An isoleucine at the end of a greasy strand sits in the middle of this site, offering a binder both a hydrophobic side chain and a stretch of backbone. It belongs to an NAD(P)-dependent oxidoreductase from Enterobacteriaceae, and the binder is a nanobody.

Target sequence: LRDRKVGILGLGRIGKAIARRLDAFGVAVVYHGRSEQKDVAYRYYPTLVGMAQDVNVLLIVAPGGEATNKIVNAEVLAALGPDG

Starting nanobody: QVQLVESGGGPVEAGGSLRLSCAASGRNVRNYLYAWFRQAPGKEREFLSVLVWIFDVASIADSVKGRFTMSRDPAKITVYLQMNGLKPEDTAVYYCAAIPIIVRGSREPVSGEWDWGQGTQVTVSS

Backbone model:
């Protein structure tokens, strides 16, 4: 994957750790979460599906469980389809 | 799902070093985030490091930065946690964890849940 746009679901402690290193690596980073964080430089997407449409790779680093599984559904997978 | 097997834990004197290993097996093992966590008795599980396999990019938690590093061996599908300058407060069960990433064009179902290894005990004596 030479593509350069990574979407992060959950910009908490782990998400920010990844974002900093990907950013330094030259990879564009965007995120979705419960609300926008005003103190970060990464673009916020208000919906997961909207982010999925624009990214090449989706990283799931929100707290796990059933809520996270329900959010990553068929609609999100379709948004990450072959060509997007 | 990925299966994770940790090894390399054990007793070590303060100031010493250990390298933990986590061998991964299963389907699509390259399409995962791999992470190390630890849990001391009576405490919540603590994030230590994460590696994005396809980019070979690792990040270390501030609490252990400068002492711990994370790396991979692509031939063995294994991630490592190198721990230097160990202190008694590093005593914990260390867990390897993995969660799938979703790559554009993939049709594989993914879980939003971390897969966990059994853990390996690290005991640092003073």
């Amino acid at each position: 994957l030479r593509d350069r746009k990574v979407g992060i679901l959950g910009l908490g402690r782990i998400g920010k750790a990844i974002a900093r290193r990907l950013d330094a690596f030259g990879v564009a980073v965007v995120y979705h979460g419960r609300s926008e964080q005003k103190d970060v430089a990464y673009r916020y997407y208000p919906t997961l599906v909207g982010m999925a449409q624009d990214v090449n790779v989706l990283l799931i680093v929100a707290p796990g469980g059933e809520a996270t599984n329900k959010i990553v559904n068929a609609e999100v997978l379709a948004a990450l389809g072959p060509d997007g | 799902q990925v299966q994770l097997v940790e090894s390399g834990g054990g007793p070590v004197e303060a100031g010493g070093s250990l390298r933990l290993s986590c061998a991964a097996s299963g389907r699509n093992v390259r399409n995962y985030l791999y992470a190390w966590f630890r849990q001391a008795p009576g405490k919540e599980r603590e994030f230590l490091s994460v590696l994005v396999w396809i980019f070979d990019v690792a990040s270390i938690a501030d609490s252990v930065k400068g002492r711990f590093t994370m790396s991979r061996d692509p031939a063995k599908i294994t991630v490592y946690l190198q721990m230097n300058g160990l202190k008694p407060e590093d005593t914990a069960v260390y867990y390897c964890a993995a969660i799938p990433i979703i790559v554009r064009g993939s049709r594989e179902p993914v879980s939003g849940e971390w897969d966990w290894g059994q853990g390996t005990q690290v005991t640092v004596s003073s």

Every structure and outcome here is computed, with no affinity measurement behind it. Numbering runs sequentially along each chain, without an antibody scheme. Mutations are always in the nanobody, and each design is compared with the baseline, the best design so far.

At the start, the nanobody's CDR3 runs alongside target residues N56 to I60, while its CDR2 and framework cover target I14, A17, I18, R21, L22 and F25.

## Design 1

What does I99S do in CDR3?

Result: It ranks better and becomes the baseline. The old isoleucine leans on target I60, whereas serine hydrogen-bonds to that residue's backbone. Neighboring binder P100 gains a backbone hydrogen bond with I60 too, suggesting that a small side chain lets the chains draw together.

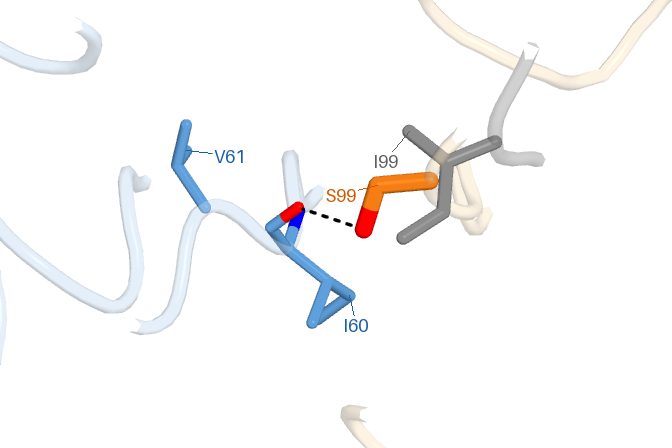
I99S beside target I60 and V61, with the old side chain gray, the new one orange and target residues blue. These views use one predicted model apiece and draw its polar contacts as dashes; the discussion ignores those that don't recur across predictions.

## Design 2

How does I54L + V103F fare?

Result: The pair is inferior by the score. In CDR2, position 54 loses its hold on target V57, while the new CDR3 phenylalanine settles against that same valine. Binder P100 also loses its backbone bond to target I60, so the added contact appears not to cover the losses.

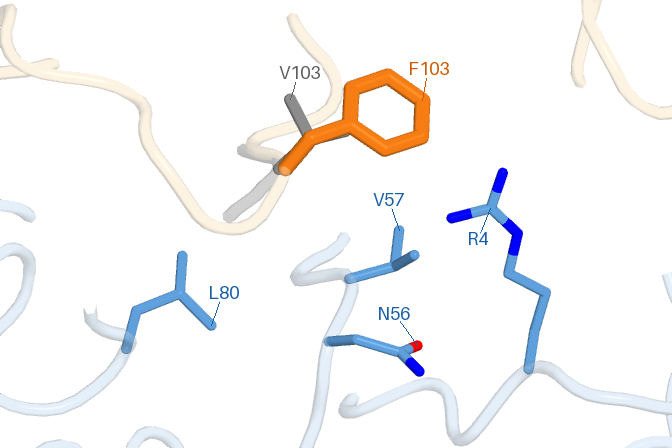
V103F with target R4, N56, V57 and L80.

## Design 3

What happens with S111L + W114Y, late in CDR3?

Result: This is expected to be a much weaker binder. Tryptophan rests against target I14 and V61 and hydrogen-bonds to the backbone of A62, but the smaller tyrosine only grazes them. Position 111 makes little contact either way, making the lost tryptophan the likelier cause.

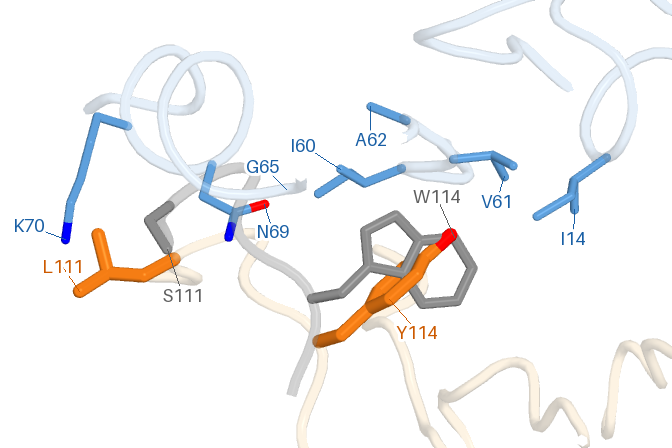
W114Y and S111L with target I14, V61, A62, N69 and K70.

## Design 4

How does CDR1 respond to L33Y?

Result: The mutation is predicted to be harmful. Leucine only skims target I18, L59 and I60, while tyrosine presses against them and hydrogen-bonds to the I60 backbone. However, binder P100 loses its own bond to I60, and CDR2 gives up contacts with target I14 and V57. The ring may be displacing more useful interactions.

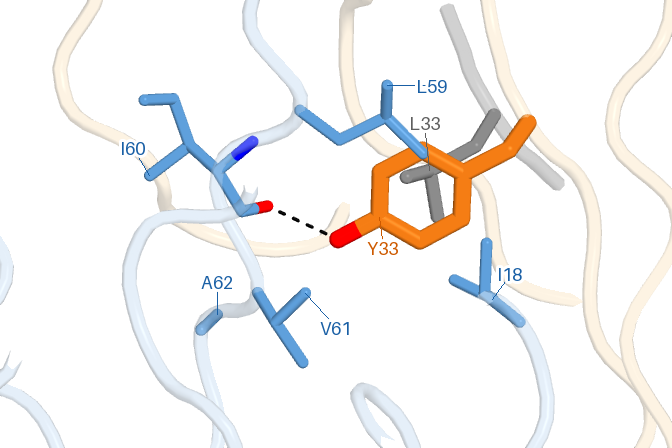
L33Y beside target I18, L59 and I60.

## Design 5

What comes of S59P + S99T + R107L?

Result: The design ranks worse. Proline in CDR2 cannot donate serine's hydrogen bond to the backbone of target A17, and adjacent binder A58 loses its bond to target R21. With threonine at 99, both that position and binder P100 stop bonding to target I60. Position 107 stays peripheral.

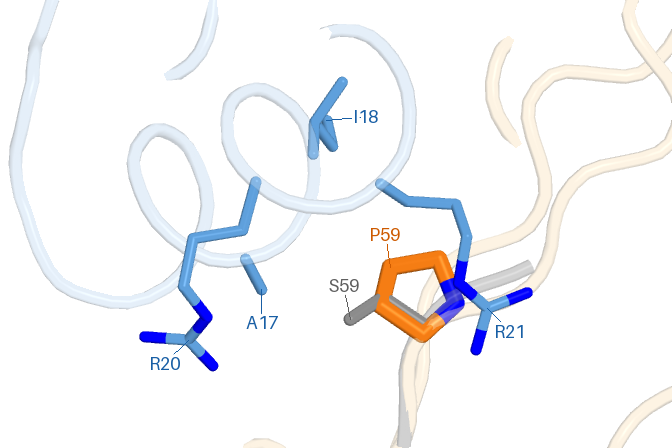
S59P with target A17, I18, R20 and R21.

## Design 6

Where does V50M + V103S + S106Y land?

Result: Below the baseline, by the score. Methionine in CDR2 keeps valine's contacts with target I14 and I18 and reaches V61. Tyrosine 106 settles on target L77, and position 103 remains marginal. The cost may lie elsewhere, since framework F47 leaves target R13 and A17 and binder P100 loses its bond to target I60.

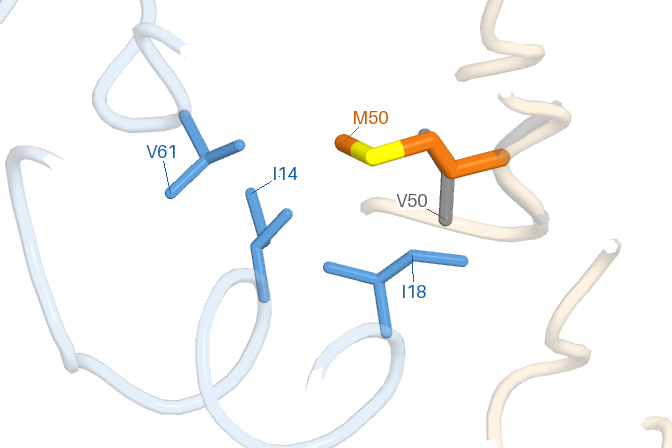
V50M among target I14, I18 and V61.

## Design 7

What is the effect of P100R + I101L + V103I, along the target strand?

Result: A weaker binder is expected. Arginine keeps the backbone bond to target I60 but lacks the proline ring's contact with it. Leucine 101 touches target V57 as well as L59, and position 103 still contributes little. Binder F47, V52 and I54 all shed contacts, and no single mutation can be blamed.

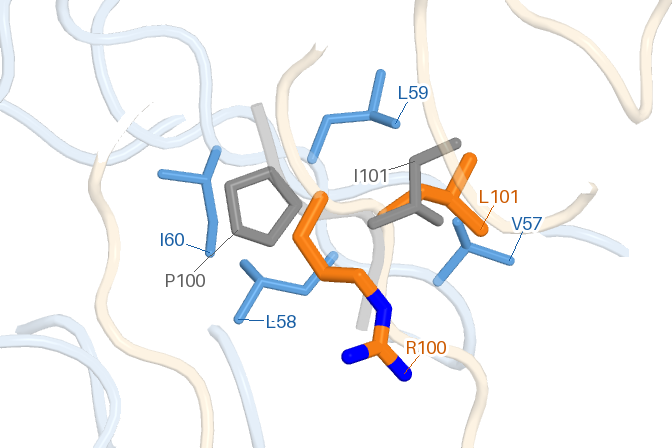
I101L and P100R along target V57, L58, L59 and I60.

## Design 8

What follows from S99F + I102P + W114L?

Result: It ranks far worse, and no reliable bound arrangement emerges. In the baseline, binder I102 pairs its backbone with target L58, S99 bonds to target I60, and W114 covers target I14 and V61. Proline has no backbone NH for strand pairing, a plausible problem, though all three mutations disturb established contacts.

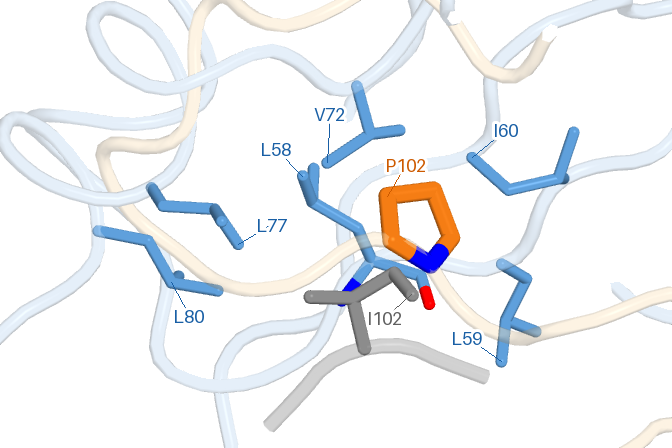
I102P, laid onto the baseline's pose, near target L58, I60, V72 and L80.

## Design 9

How does L33I + P100A compare?

Result: It is superior by the score, and both mutations carry forward. Isoleucine skims the same target residues as leucine, and alanine keeps the backbone bond to target I60 without proline's side-chain contact. Farther along, binder R104 gains hydrogen bonds to the backbone of target A52, Q53 and A79. The local contacts do not explain the gain.

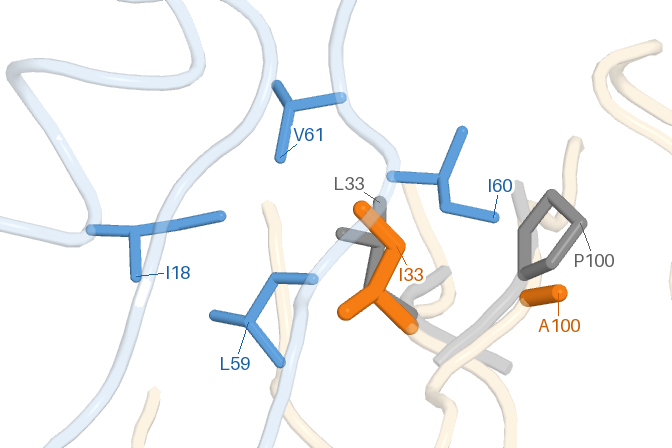
L33I and P100A with target I18, L59, I60 and V61.

## Design 10

What does R104Y change in CDR3?

Result: It is predicted to be very harmful. Arginine hydrogen-bonds to the backbone of target A52, Q53, V55 and A79. Tyrosine keeps the backbone pairing with target N56 but lies against L80, G81 and P82 instead, and binder G105 loses its bond to L80. A long side chain rich in hydrogen-bond donors seems to suit this cluster of carbonyls.

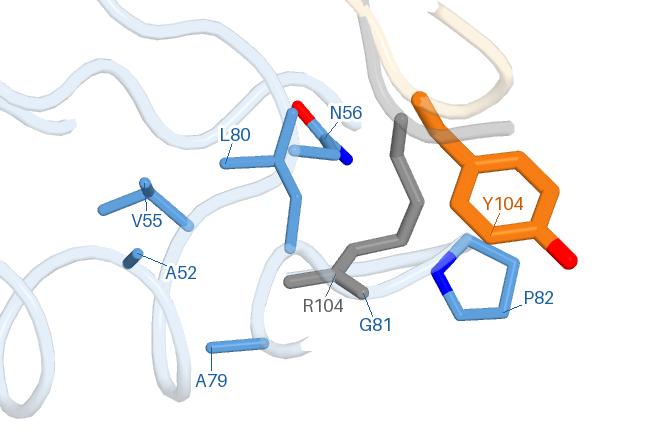
R104Y with target A52, V55, N56, A79, L80 and P82.

## Design 11

And F55K + S99K + R104N?

Result: This ranks far below the baseline. In CDR2, phenylalanine contacts target L1, R4, V6 and L22, of which lysine retains only L22. Lysine 99 still bonds to target I60, but binder A100 no longer does. Asparagine 104 bonds to the backbone of target P82, apparently too short for arginine's partners.

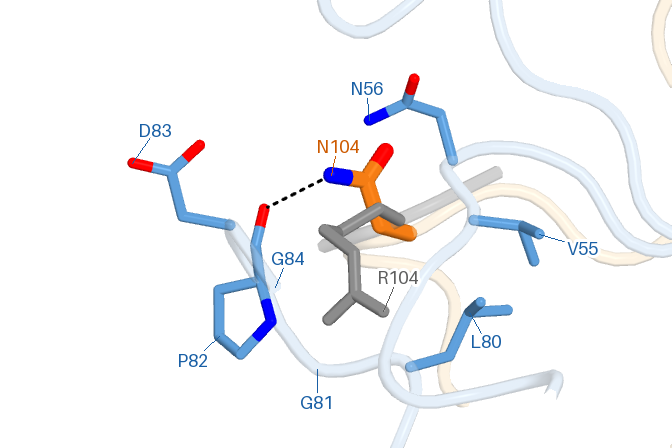
R104N near target N56, L80, G81 and P82.

## Design 12

What does the model make of I33A + I54L + S99I?

Result: It expects a far weaker binder. Alanine 33 retreats from most of its target neighbors, and leucine 54 trades target V57 for L1. Restoring isoleucine at 99 removes the bonds from positions 99 and 100 to target I60, reversing the gains of design 1.

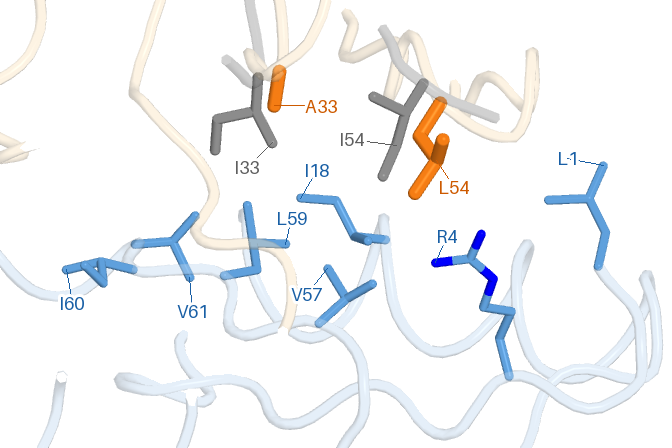
I33A and I54L with target L1, I18, V57 and L59.

## Design 13

How does CDR3 take A100P + I102V + E113G?

Result: The combination is predicted to be helpful and becomes the baseline. Proline again rests on target I60, and valine keeps the pairing with L58 while contacting V72 in place of L80. Glycine gives up glutamate's hydrogen bonds to target G65 and N69 for a backbone bond with A62.

Binder V110 now pairs with target I71 and V72, and P109 meets target K70, although R104 loses several bonds. Glycine's flexibility may let the loop settle, but the mutations are not tested separately.

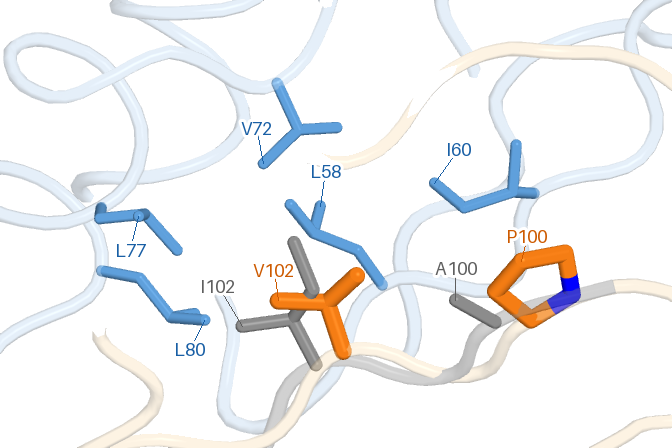
I102V and A100P with target L58, I60, V72 and L80.

## Design 14

What happens under I54A + G112D?

Result: The design is far inferior by the score. Position 54 has only a faint contact to lose. Glycine 112, though, pairs with the backbone of target T68, while aspartate sits against A67 without that bond. Binder G113 also loses its bond to target A62, suggesting this turn has little room for a side chain.

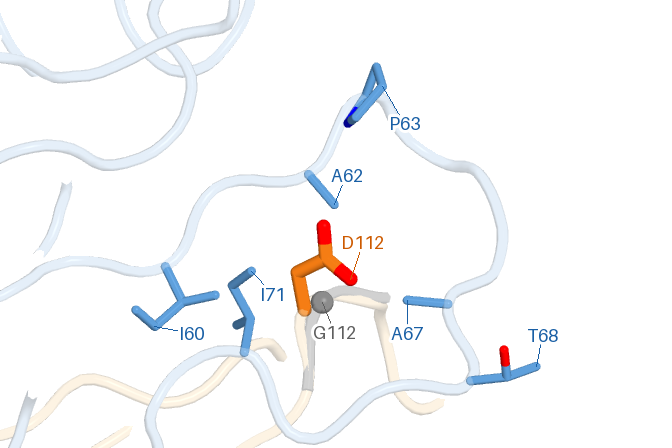
G112D with target A62, P63, A67 and T68.

## Design 15

Where does S99Y + V102P + S106Y rank?

Result: Far worse, with no trustworthy complex to inspect. The mutations replace the serine bonded to target I60, the valine paired with target L58 and a serine at the fringe. As in design 8, an aromatic at 99 accompanies proline at 102, so their effects cannot be separated.

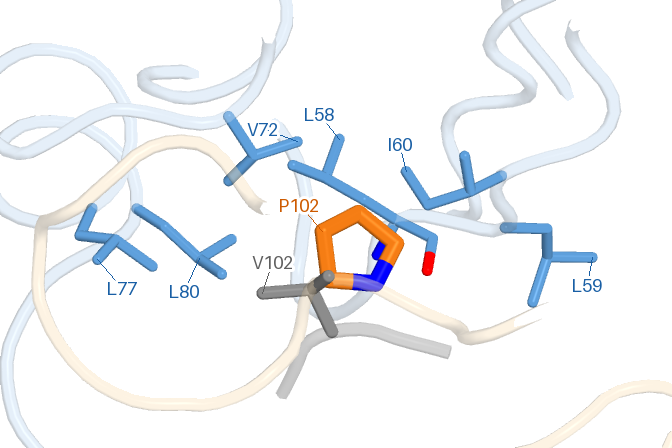
V102P, superimposed on the baseline's pose, near target L58, I60 and V72.

## Design 16

What does P109D + S111L do beside target K70?

Result: It is predicted to be harmful. Aspartate adds a salt bridge with K70, which proline merely touches. Leucine, however, loses serine's hydrogen bond to the K70 backbone and its contact with target N69, and binder G113 lets go of target A62. An exposed salt bridge may be poor compensation.

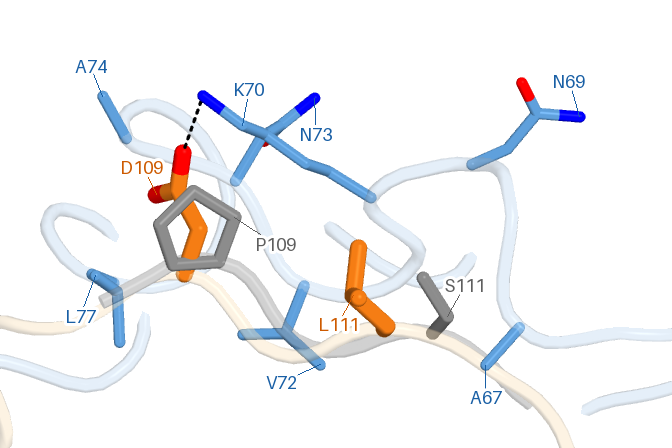
S111L and P109D with target N69, K70 and N73.

## Design 17

What does S99Y do alone?

Result: A much weaker binder is predicted. Tyrosine lies against target I60 without serine's hydrogen bond. Binder P100 loses its hold on I60, and V102 loses side-chain contact with target L58. Bulk at 99 seems sufficient to disrupt the strand, even without proline at 102.

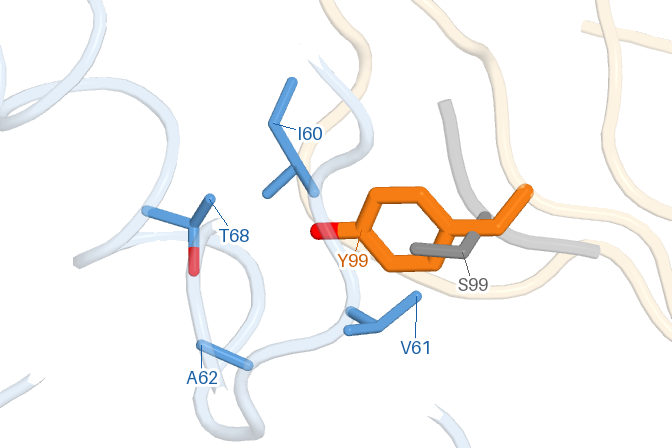
S99Y with target I60, V61, A62 and T68.

## What this target wants

The best overall is design 13, which ranks far better than the start and has a confidently predicted interface. It carries L33I + I99S + I102V + E113G, with position 100 back at proline.

Final nanobody: QVQLVESGGGPVEAGGSLRLSCAASGRNVRNYIYAWFRQAPGKEREFLSVLVWIFDVASIADSVKGRFTMSRDPAKITVYLQMNGLKPEDTAVYYCAASPIVVRGSREPVSGGWDWGQGTQVTVSS

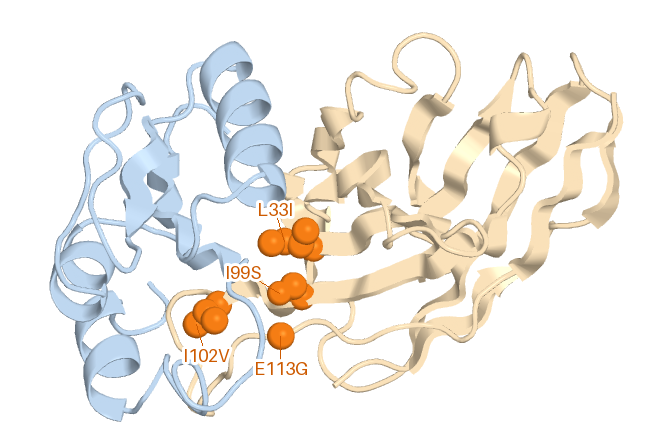
The whole final complex, with the target pale blue, the binder pale orange and side chains that differ from the start as orange spheres.

The predictions favor a CDR3 that meets the target backbone to backbone. Binder positions 100 and 102 pair with target I60 and L58, supported by serine at 99 and a branched hydrophobic residue at 102. Arginine is preferred at 104, though its partners shift. Farther on, binder V110, S111, G112 and G113 bond to target A62 and the T68 to V72 loop, where small residues at 111 to 113 appear to fit best.

Hydrophobic side chains carry much of the rest. Binder F37, F47, V50 and W114 cover target I14, I33 and V52 meet target I18 and L59, and F55 reaches target V6 and V57. Binder S59 adds a hydrogen bond to target A17.

The predictions argue against anything larger than serine at 99, tyrosine at 33 and replacing R104. From combined mutations, they also caution against proline at 59 or 102, aspartate at 112, and losing F55 or W114. Above all, they disfavor extra side-chain contact that costs backbone hydrogen bonds.